# A nanobody against DNA polymerase IV from Methanosarcina

A lone histidine marks one end of this binding site, where a helix lies alongside strands rich in valine, glycine and phenylalanine. The target is DNA polymerase IV from Methanosarcina, possibly just one domain of it, and the binder is a nanobody. All structures and binding changes here come from computer predictions, not laboratory measurements.

The target sequence: MKISGSLDILVESVHGSLLKHHFLFKTVTLIVRFEDFSTYTRSRTLPIWTSDLFVIKRTAIQLLSEFMGRRKFRFVGVGVTKFRERDERQTLITDFP

The starting nanobody: QVQLVESGGGLAQAGGSLRLSCAASGRTDSIIMMAWFRQPPGKEREFVAAGDWNRDTTYYADSVKGRFTISRDNAKNTVYLQMNSLKPEDTAVYYCAAVVREPSPFFFSLGYWGQGTQVTVSS

Here is the predicted structure of the unmutated complex.
Amino acid sequence: MKISGSLDILVESVHGSLLKHHFLFKTVTLIVRFEDFSTYTRSRTLPIWTSDLFVIKRTAIQLLSEFMGRRKFRFVGVGVTKFRERDERQTLITDFP
Amino acid sequence: QVQLVESGGGLAQAGGSLRLSCAASGRTDSIIMMAWFRQPPGKEREFVAAGDWNRDTTYYADSVKGRFTISRDNAKNTVYLQMNSLKPEDTAVYYCAAVVREPSPFFFSLGYWGQGTQVTVSS
Repeated sequence: MKISGSLDILVESVHGSLLKHHFLFKTVTLIVRFEDFSTYTRSRTLPIWTSDLFVIKRTAIQLLSEFMGRRKFRFVGVGVTKFRERDERQTLITDFP
Repeated sequence: QVQLVESGGGLAQAGGSLRLSCAASGRTDSIIMMAWFRQPPGKEREFVAAGDWNRDTTYYADSVKGRFTISRDNAKNTVYLQMNSLKPEDTAVYYCAAVVREPSPFFFSLGYWGQGTQVTVSS
């Protein structure tokens, strides 16, 4: 499927907004709508707080994979939720198992 | 609540040029990127170019890089695609699309498309 350019520009938009507002997120949400009007929402909550562009993209691709097939997309939306403010005191190594 | 209207398609010779326009109306303040896609005969719609309203950044598919240029006129909410050095392989219906910010602060969607304009490049 040739939707990768569409997903890339959406993910860039989400990431740009995150950087402007200095938030971390934990959940990625994907909404797809097919030409037959069916609409689906999928979300994934990550094990860490992050603002990383590639994490958004990888997660959105994983969520989209369920819908890959012959049906054409009418609408694709990507967003993030579950926020906290970025803390410059990075999580110390002792905070991980 | 965003309407997009393409214009400027037509017939061109190989090596020639065309300029497409996409005029946006409605809730244009929600638009953060404008993009061009194309659908060649018998093929799936594919990405061509995009312009980011906020970062003044452009993106191009490899197949058009160096030949096509996306530009905008913010005063008119219009995006252009200058297509130079046209090839028969550029024959397609060209669609304008908008990435919009949804009411949720970090949610963006690609669901607003124009009706398309035909570009035909003869050898």

Residues are numbered sequentially along each chain, not by an antibody scheme. At the outset, the binder's CDR3 loop lays Phe106, Phe107, Phe108, Ser109 and Leu110 along the site, with backbone hydrogen bonds to the target's Val76, Val78 and Val80. Each mutant is made from, and compared with, the best design so far, called the parent.

## CDR2 and the phenylalanines of CDR3

How does binding shift, if at all, with A50S? It is predicted to shift downward, so the parent stays. The binder's Ala50, in CDR2, just brushes the target's Ile9, while serine makes no steady contact. A hydroxyl may be a poor neighbor for that nonpolar side chain.

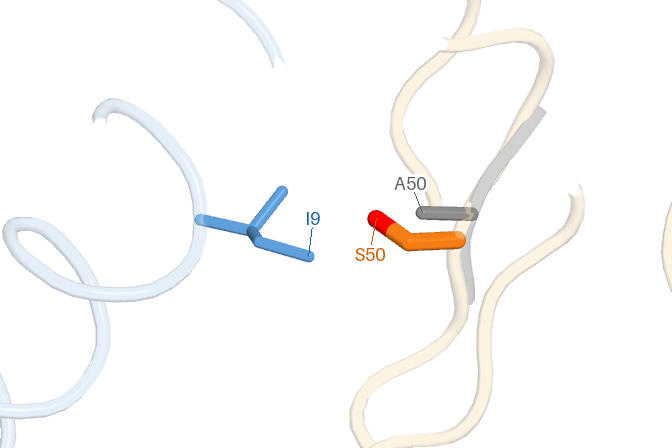
A50S beside the target's Ile9, with the old side chain gray, the new one orange and target residues blue. These views use one predicted model apiece and draw its polar contacts as dashes; the description keeps to bonds found in a majority of the models.

Would F107I with G111W tighten or loosen the grip? Loosen it greatly, by prediction. In the parent's CDR3, Phe107 covers the target's Ile31, Gly77, Val78 and Gly79, and Gly111 grazes the target's Arg74 and Phe75. The mutant cannot be placed reliably. Tryptophan may be too bulky for a glycine's place, but the pair does not separate the two changes.

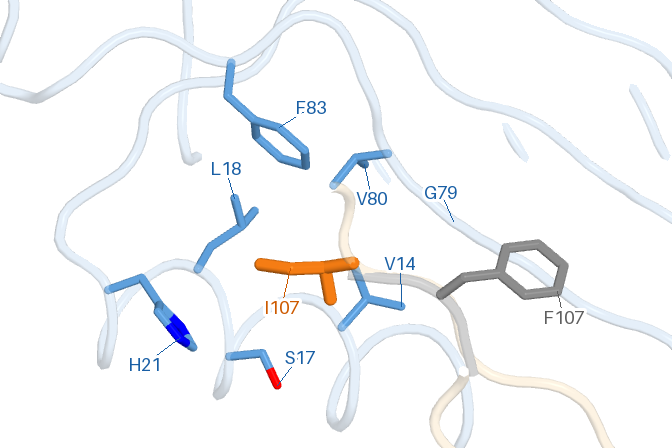
F107I, with target residues including Val14, Gly79 and Val80.

Is the mutant with F106Y and F108L a stronger binder? No, it is predicted to be far weaker. The binder's Phe106 nestles among the target's Ser17, Leu18, His21, Phe23, Val80 and Phe83, while its Phe108 rests on the target's Ser13, Val14 and Ser17. No trustworthy complex emerges for the mutant. Either a hydroxyl in a largely nonpolar pocket or the loss of the second ring could be responsible.

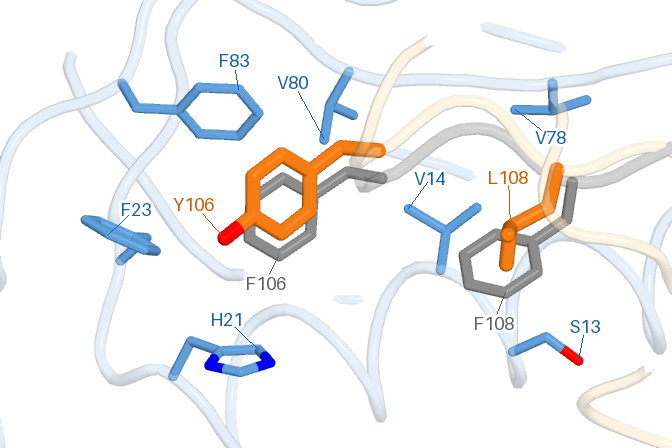
F106Y and F108L near the target's Ser13, Val14, His21, Phe23 and Val80.

Which way does F107P move binding? Sharply downward in the prediction, with no dependable placement on the target. Proline removes the binder's ring from the target's Ile31 and Gly79. It also constrains the backbone between two residues that hydrogen-bond to the target's strand, which probably disturbs that pairing.

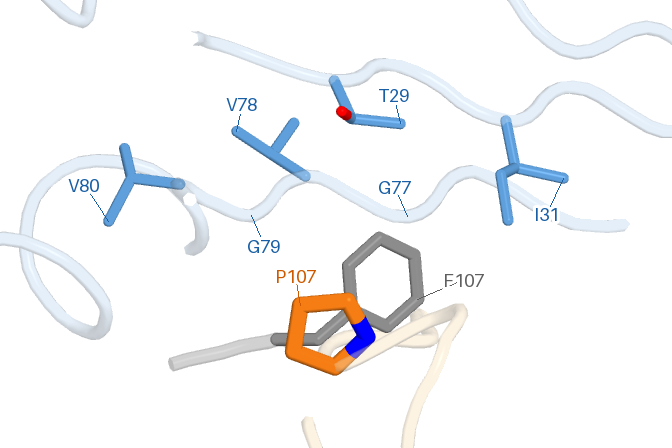
F107P laid onto the parent's pose, near the target's Ile31, Gly77, Val78 and Gly79.

## Across the three CDR loops

Do M34I and P103S tighten or loosen the hold? They are predicted to tighten it, and this mutant becomes the parent. Neither binder position, 34 in CDR1 or 103 in CDR3, touches the target steadily before or after. The binder's Pro105 does gain a hydrogen bond from its backbone to the target's Ser17. The loops may settle differently, though neither change can be credited alone.

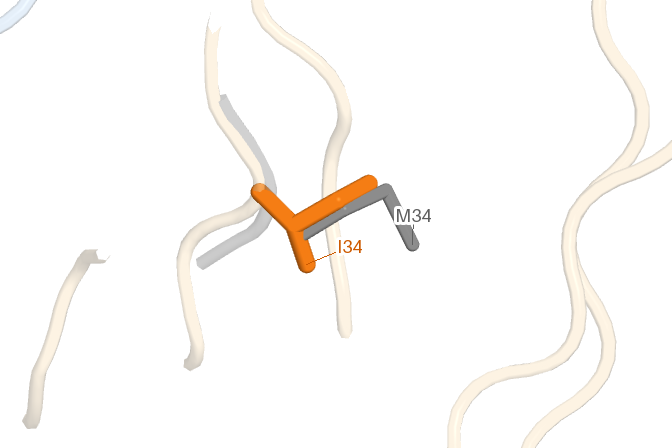
M34I, with no target residue close enough to be drawn.

Does combining E102N and F107L make a stronger binder? No, the prediction is a weaker one. In CDR3, Asn102 loses the faint contact that glutamate has with the target's Phe75. Leu107 still reaches the target's Ile31, Val78 and Gly79, but not Gly77. The binder's framework Phe37 and Phe47 gain contacts near the start of the target chain, evidently without making up the difference.

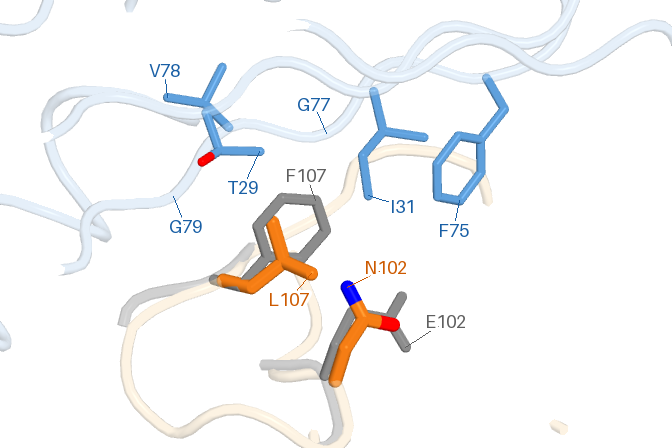
F107L and E102N near the target's Ile31, Phe75, Gly77 and Gly79.

What happens to binding with Y59D and F106L? It is predicted to fall steeply. The binder's Tyr59, in CDR2, lies against the target's Glu12, whereas aspartate only grazes the target's Met1 and may be repelled by the glutamate. The binder's Leu106 keeps its backbone bond and most of the pocket but misses the target's His21. Its Leu110 also leaves the target's Ile9. Either change could be costly.

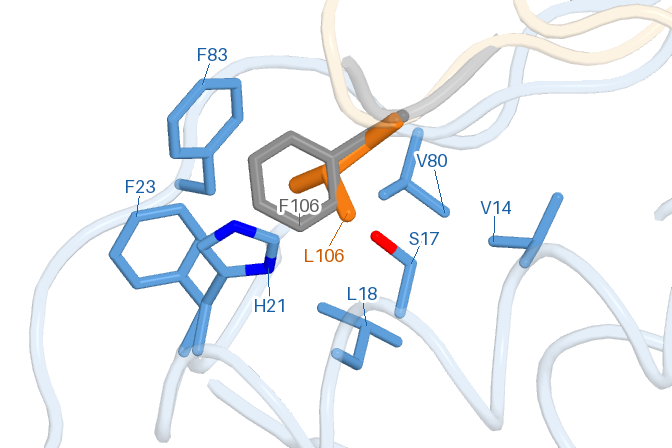
F106L among the target's Leu18, His21, Phe23, Val80 and Phe83.

Would I32D with S109T tighten or loosen the grip? Tighten it greatly, according to the model, and both changes carry forward. In CDR1, an isoleucine that hardly meets the target's Ser13 becomes an aspartate that hydrogen-bonds to it. In CDR3, threonine keeps serine's contact with the target's Phe75 and adds Gly77, and its branched shape suits an extended backbone. Both plausibly help, although the binder's Met33 loses contact with the target's Ile9.

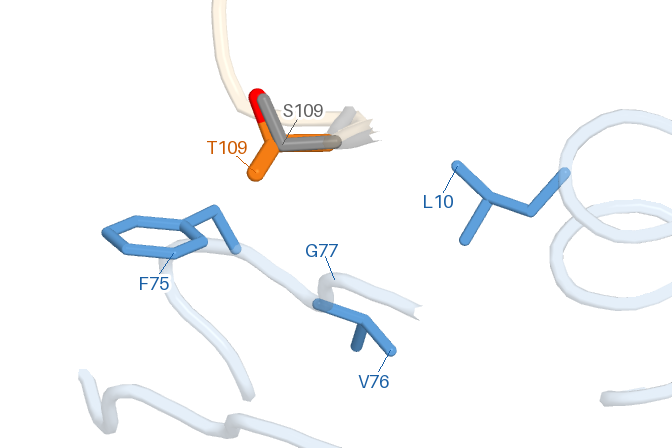
S109T beside the target's Leu10, Phe75, Val76 and Gly77.

## Where the helix meets the strands

Is the F108H mutant a stronger binder? No, it is expected to be weaker. The binder's His108 keeps the backbone bond to the target's Val78 and the packing on Ser13 and Val14. It even adds hydrogen bonds to the target's Ser13, Ser17 and the backbone of Val14. These apparently do not repay the cost of burying a more polar ring.

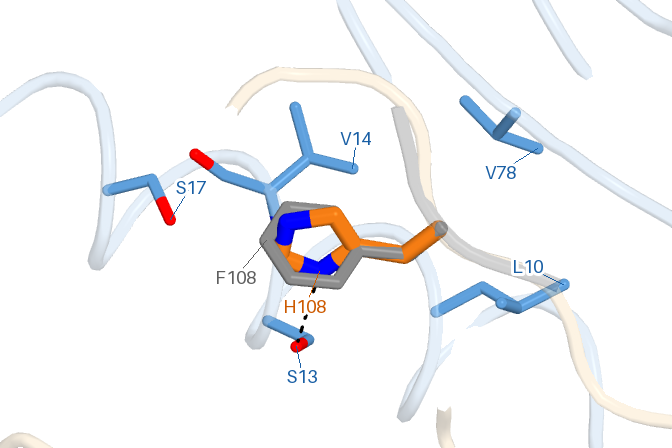
F108H near the target's Ser13, Val14, Ser17 and Val78.

Does binding shift with F107I alone? Hardly at all in the prediction, and the parent is kept. Of the target residues under the binder's phenylalanine, isoleucine packs only against Gly79, so full coverage seems dispensable here. That casts suspicion on G111W in the earlier pair, although the parent has changed since then.

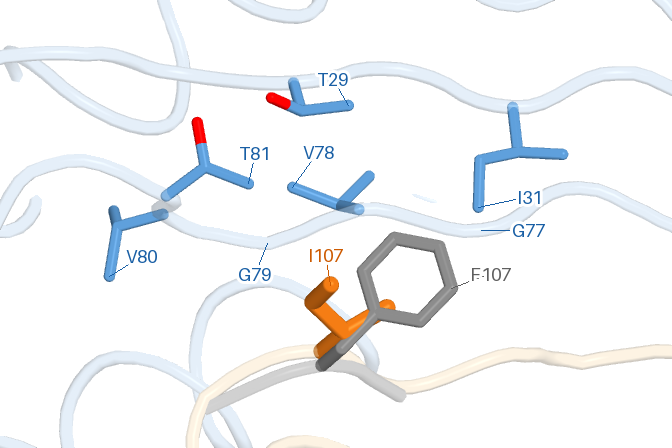
F107I over the target's Ile31, Gly77, Val78 and Gly79.

Do F107Q and F108L tighten or loosen the hold? The model has them loosening it. The binder's Gln107 trades nonpolar packing for a hydrogen bond to the target's Thr29, and its Leu108 retains the target's Ser13 and Val14 but lets go of Ser17. The binder's Asp32 also loses its bond to the target's Ser13. A new salt bridge from the binder's Arg55 to the target's Glu12 does not appear to compensate.

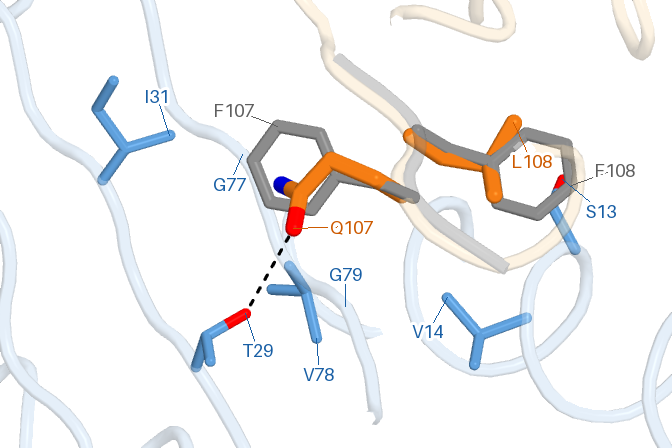
F108L and F107Q near the target's Ser13, Val14, Thr29 and Ile31.

## The face of the helix

Does M33K give a stronger binder? Yes, it is predicted to, and it becomes the parent. Methionine at this CDR1 position leans on the target's Glu12, while lysine hydrogen-bonds to the target's Ser13. A long side chain with a polar tip seems to suit this spot. The nearby acidic residues may also welcome its charge, though no salt bridge is seen.

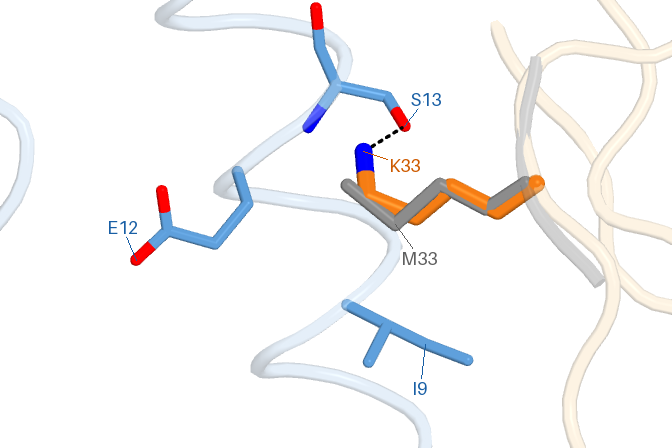
M33K near the target's Ile9, Glu12 and Ser13.

How does P105M shift binding, if at all? The prediction is essentially unchanged, so the change is not kept. The binder's Met105 preserves the backbone bond to the target's Ser17 and adds packing on the target's His21 and Phe23. The extra contact brings no evident gain, perhaps because methionine is more flexible than proline.

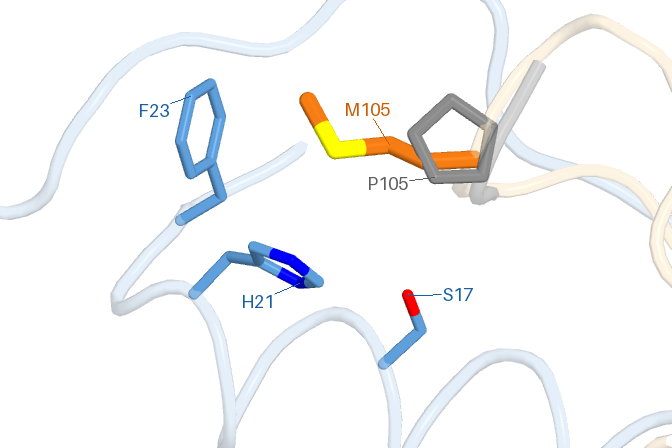
P105M beside the target's Ser17, His21 and Phe23.

Would D32Y tighten or loosen the grip? Loosen it, the model suggests. The binder's tyrosine packs against the target's Ser13 where aspartate hydrogen-bonds to it. The binder's Lys33 loses its own bond to that serine too, packing on it and on the target's Ile9 instead. The serine's hydroxyl appears better served by small or flexible polar partners than by a bulky ring.

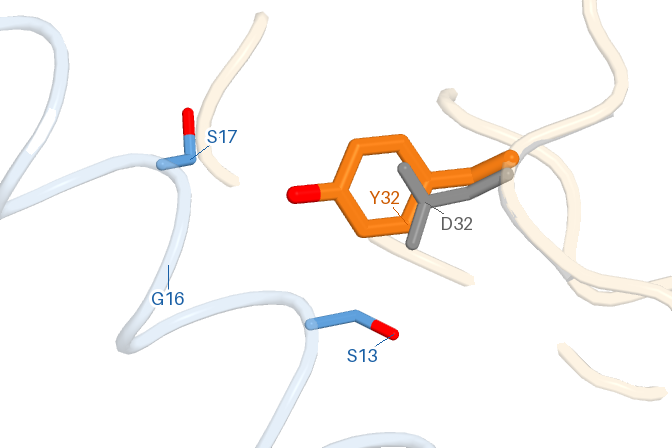
D32Y near the target's Ser13, Gly16 and Ser17.

Is the mutant with K33N and A50I a stronger binder? No, its predicted binding is much weaker. The binder's Asn33 scarcely reaches the target's Ser13, and the hydrogen bond is gone. Its Ile50 now packs on the target's Ile9, but its Tyr59 comes away from the target's Glu12. Shortening one side chain and crowding with the other may both contribute.

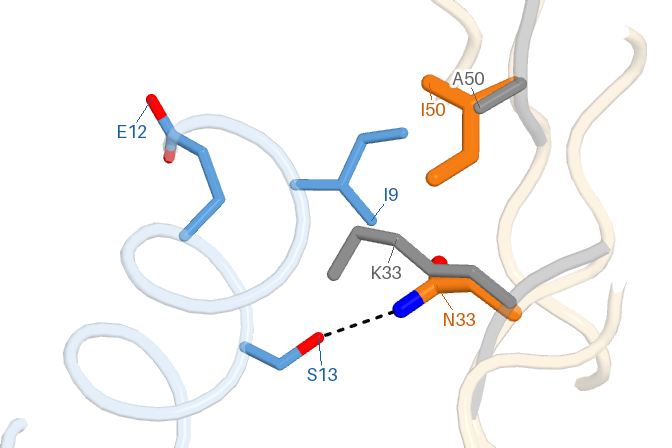
K33N and A50I near the target's Ile9, Glu12 and Ser13.

## The strand edge and the start of the helix

Where does F107P take binding in the current parent? Downward, as modelled. The binder's proline only skims the target's Ile31, Val78 and Gly79. Next door, the binder's Phe106 loses both the target's His21 and its backbone bond to the target's Val80. Since isoleucine is tolerated despite sparse packing, the disturbed backbone is the likelier cause.

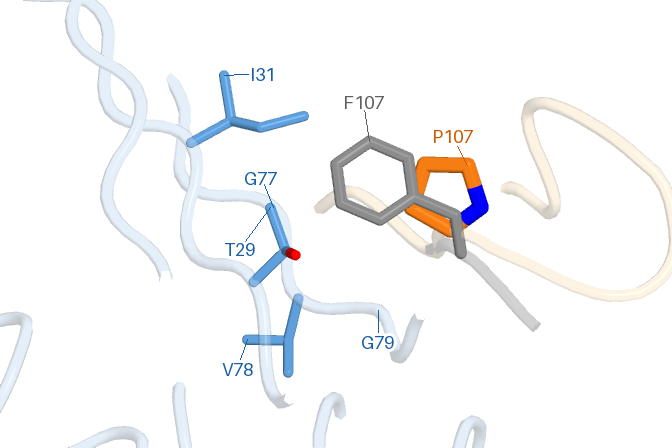
F107P near the target's Ile31, Gly77, Val78 and Gly79.

Do A35I and L110V tighten or loosen the hold? They are expected to loosen it. Ile35, in CDR1, presses on the target's Ile9 where alanine merely brushes it. The binder's Lys33 and Ala50 also gain that contact, but its Phe37 and Val99 lose it. In CDR3, the shorter Val110 keeps the target's Leu10 and the backbone bond to Val76 but gives up Ser6. The packing seems rearranged rather than improved.

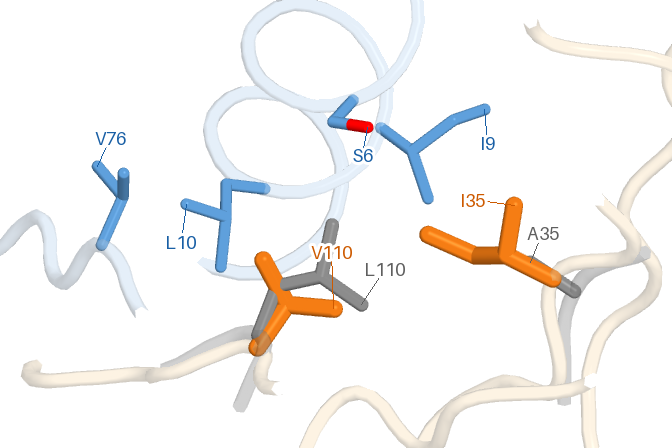
L110V and A35I near the target's Ser6, Ile9, Leu10 and Val76.

Do K33M and R55M make a stronger binder? No, a weaker one is predicted. The binder's Met33 packs on the target's Ile9 in place of the hydrogen bond to Ser13, while position 55 in CDR2 has no steady contact either way. The lost bond is the likelier explanation, given the earlier gain from M33K, though losing arginine's charge could also matter.

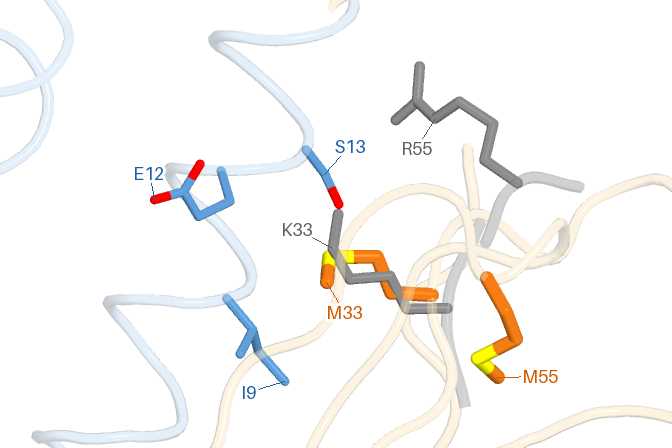
K33M and R55M, with the target's Ile9, Glu12 and Ser13.

How does binding shift with K33T and L110M? The prediction moves downward, and the parent stands. The binder's Thr33 likewise swaps the bond to the target's Ser13 for packing on Ile9. Its Met110 retains leucine's contacts and adds the target's Ile9. The loss fits the other replacements of lysine, but the effect of methionine alone is unknown.

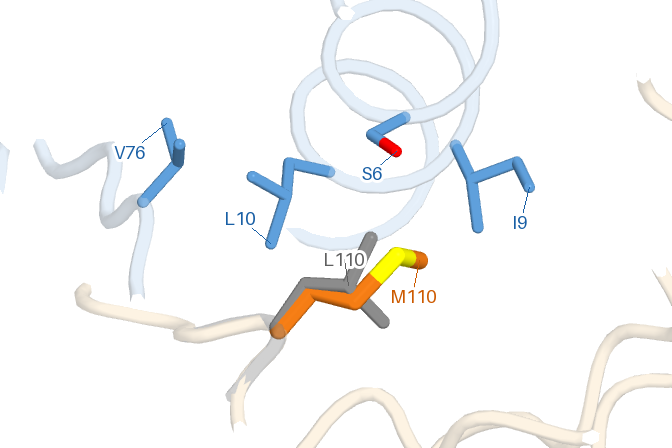
L110M near the target's Ser6, Ile9, Leu10 and Val76.

## The interface as a whole

The best design is the parent established by M33K, which also carries I32D, M34I, P103S and S109T. It is predicted to bind far better than the starting nanobody, with a confidently modelled interface.

Its sequence: QVQLVESGGGLAQAGGSLRLSCAASGRTDSIDKIAWFRQPPGKEREFVAAGDWNRDTTYYADSVKGRFTISRDNAKNTVYLQMNSLKPEDTAVYYCAAVVRESSPFFFTLGYWGQGTQVTVSS

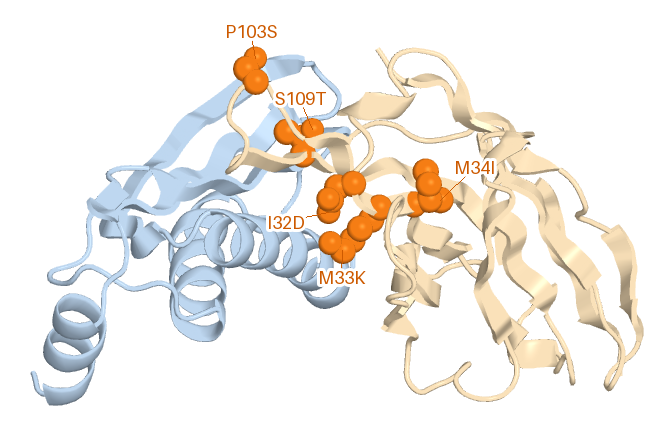
The final complex, with the target pale blue, the binder pale orange and side chains that differ from the start as orange spheres.

What does this target want from a binder? The predictions favor a CDR3 that pairs with the target's strand, through backbone bonds from binder positions 106, 108 and 110 to the target's Val80, Val78 and Val76. They favor phenylalanine at 106 in the pocket by the target's His21, phenylalanine at 108 against the helix, and leucine at 110, although only 108 is tested alone. Position 107 accepts phenylalanine or isoleucine, and threonine fits at 109.

On the helix, the predictions favor hydrogen bonds to the target's Ser13 from the binder's Asp32 and Lys33. The binder's Phe37, Phe47 and Val99 cover the target's Ile9, and its Tyr59 lies against the target's Glu12.

The predictions argue against proline at binder position 107, histidine at 108, tyrosine at 32, serine at 50 and giving up lysine at 33. Added bulk at 35, 50 or 111 is also suspect, though it appears only in paired changes. Extra contacts alone are no reason to expect tighter binding, especially when they displace the strand pairing or the bonds to the target's Ser13.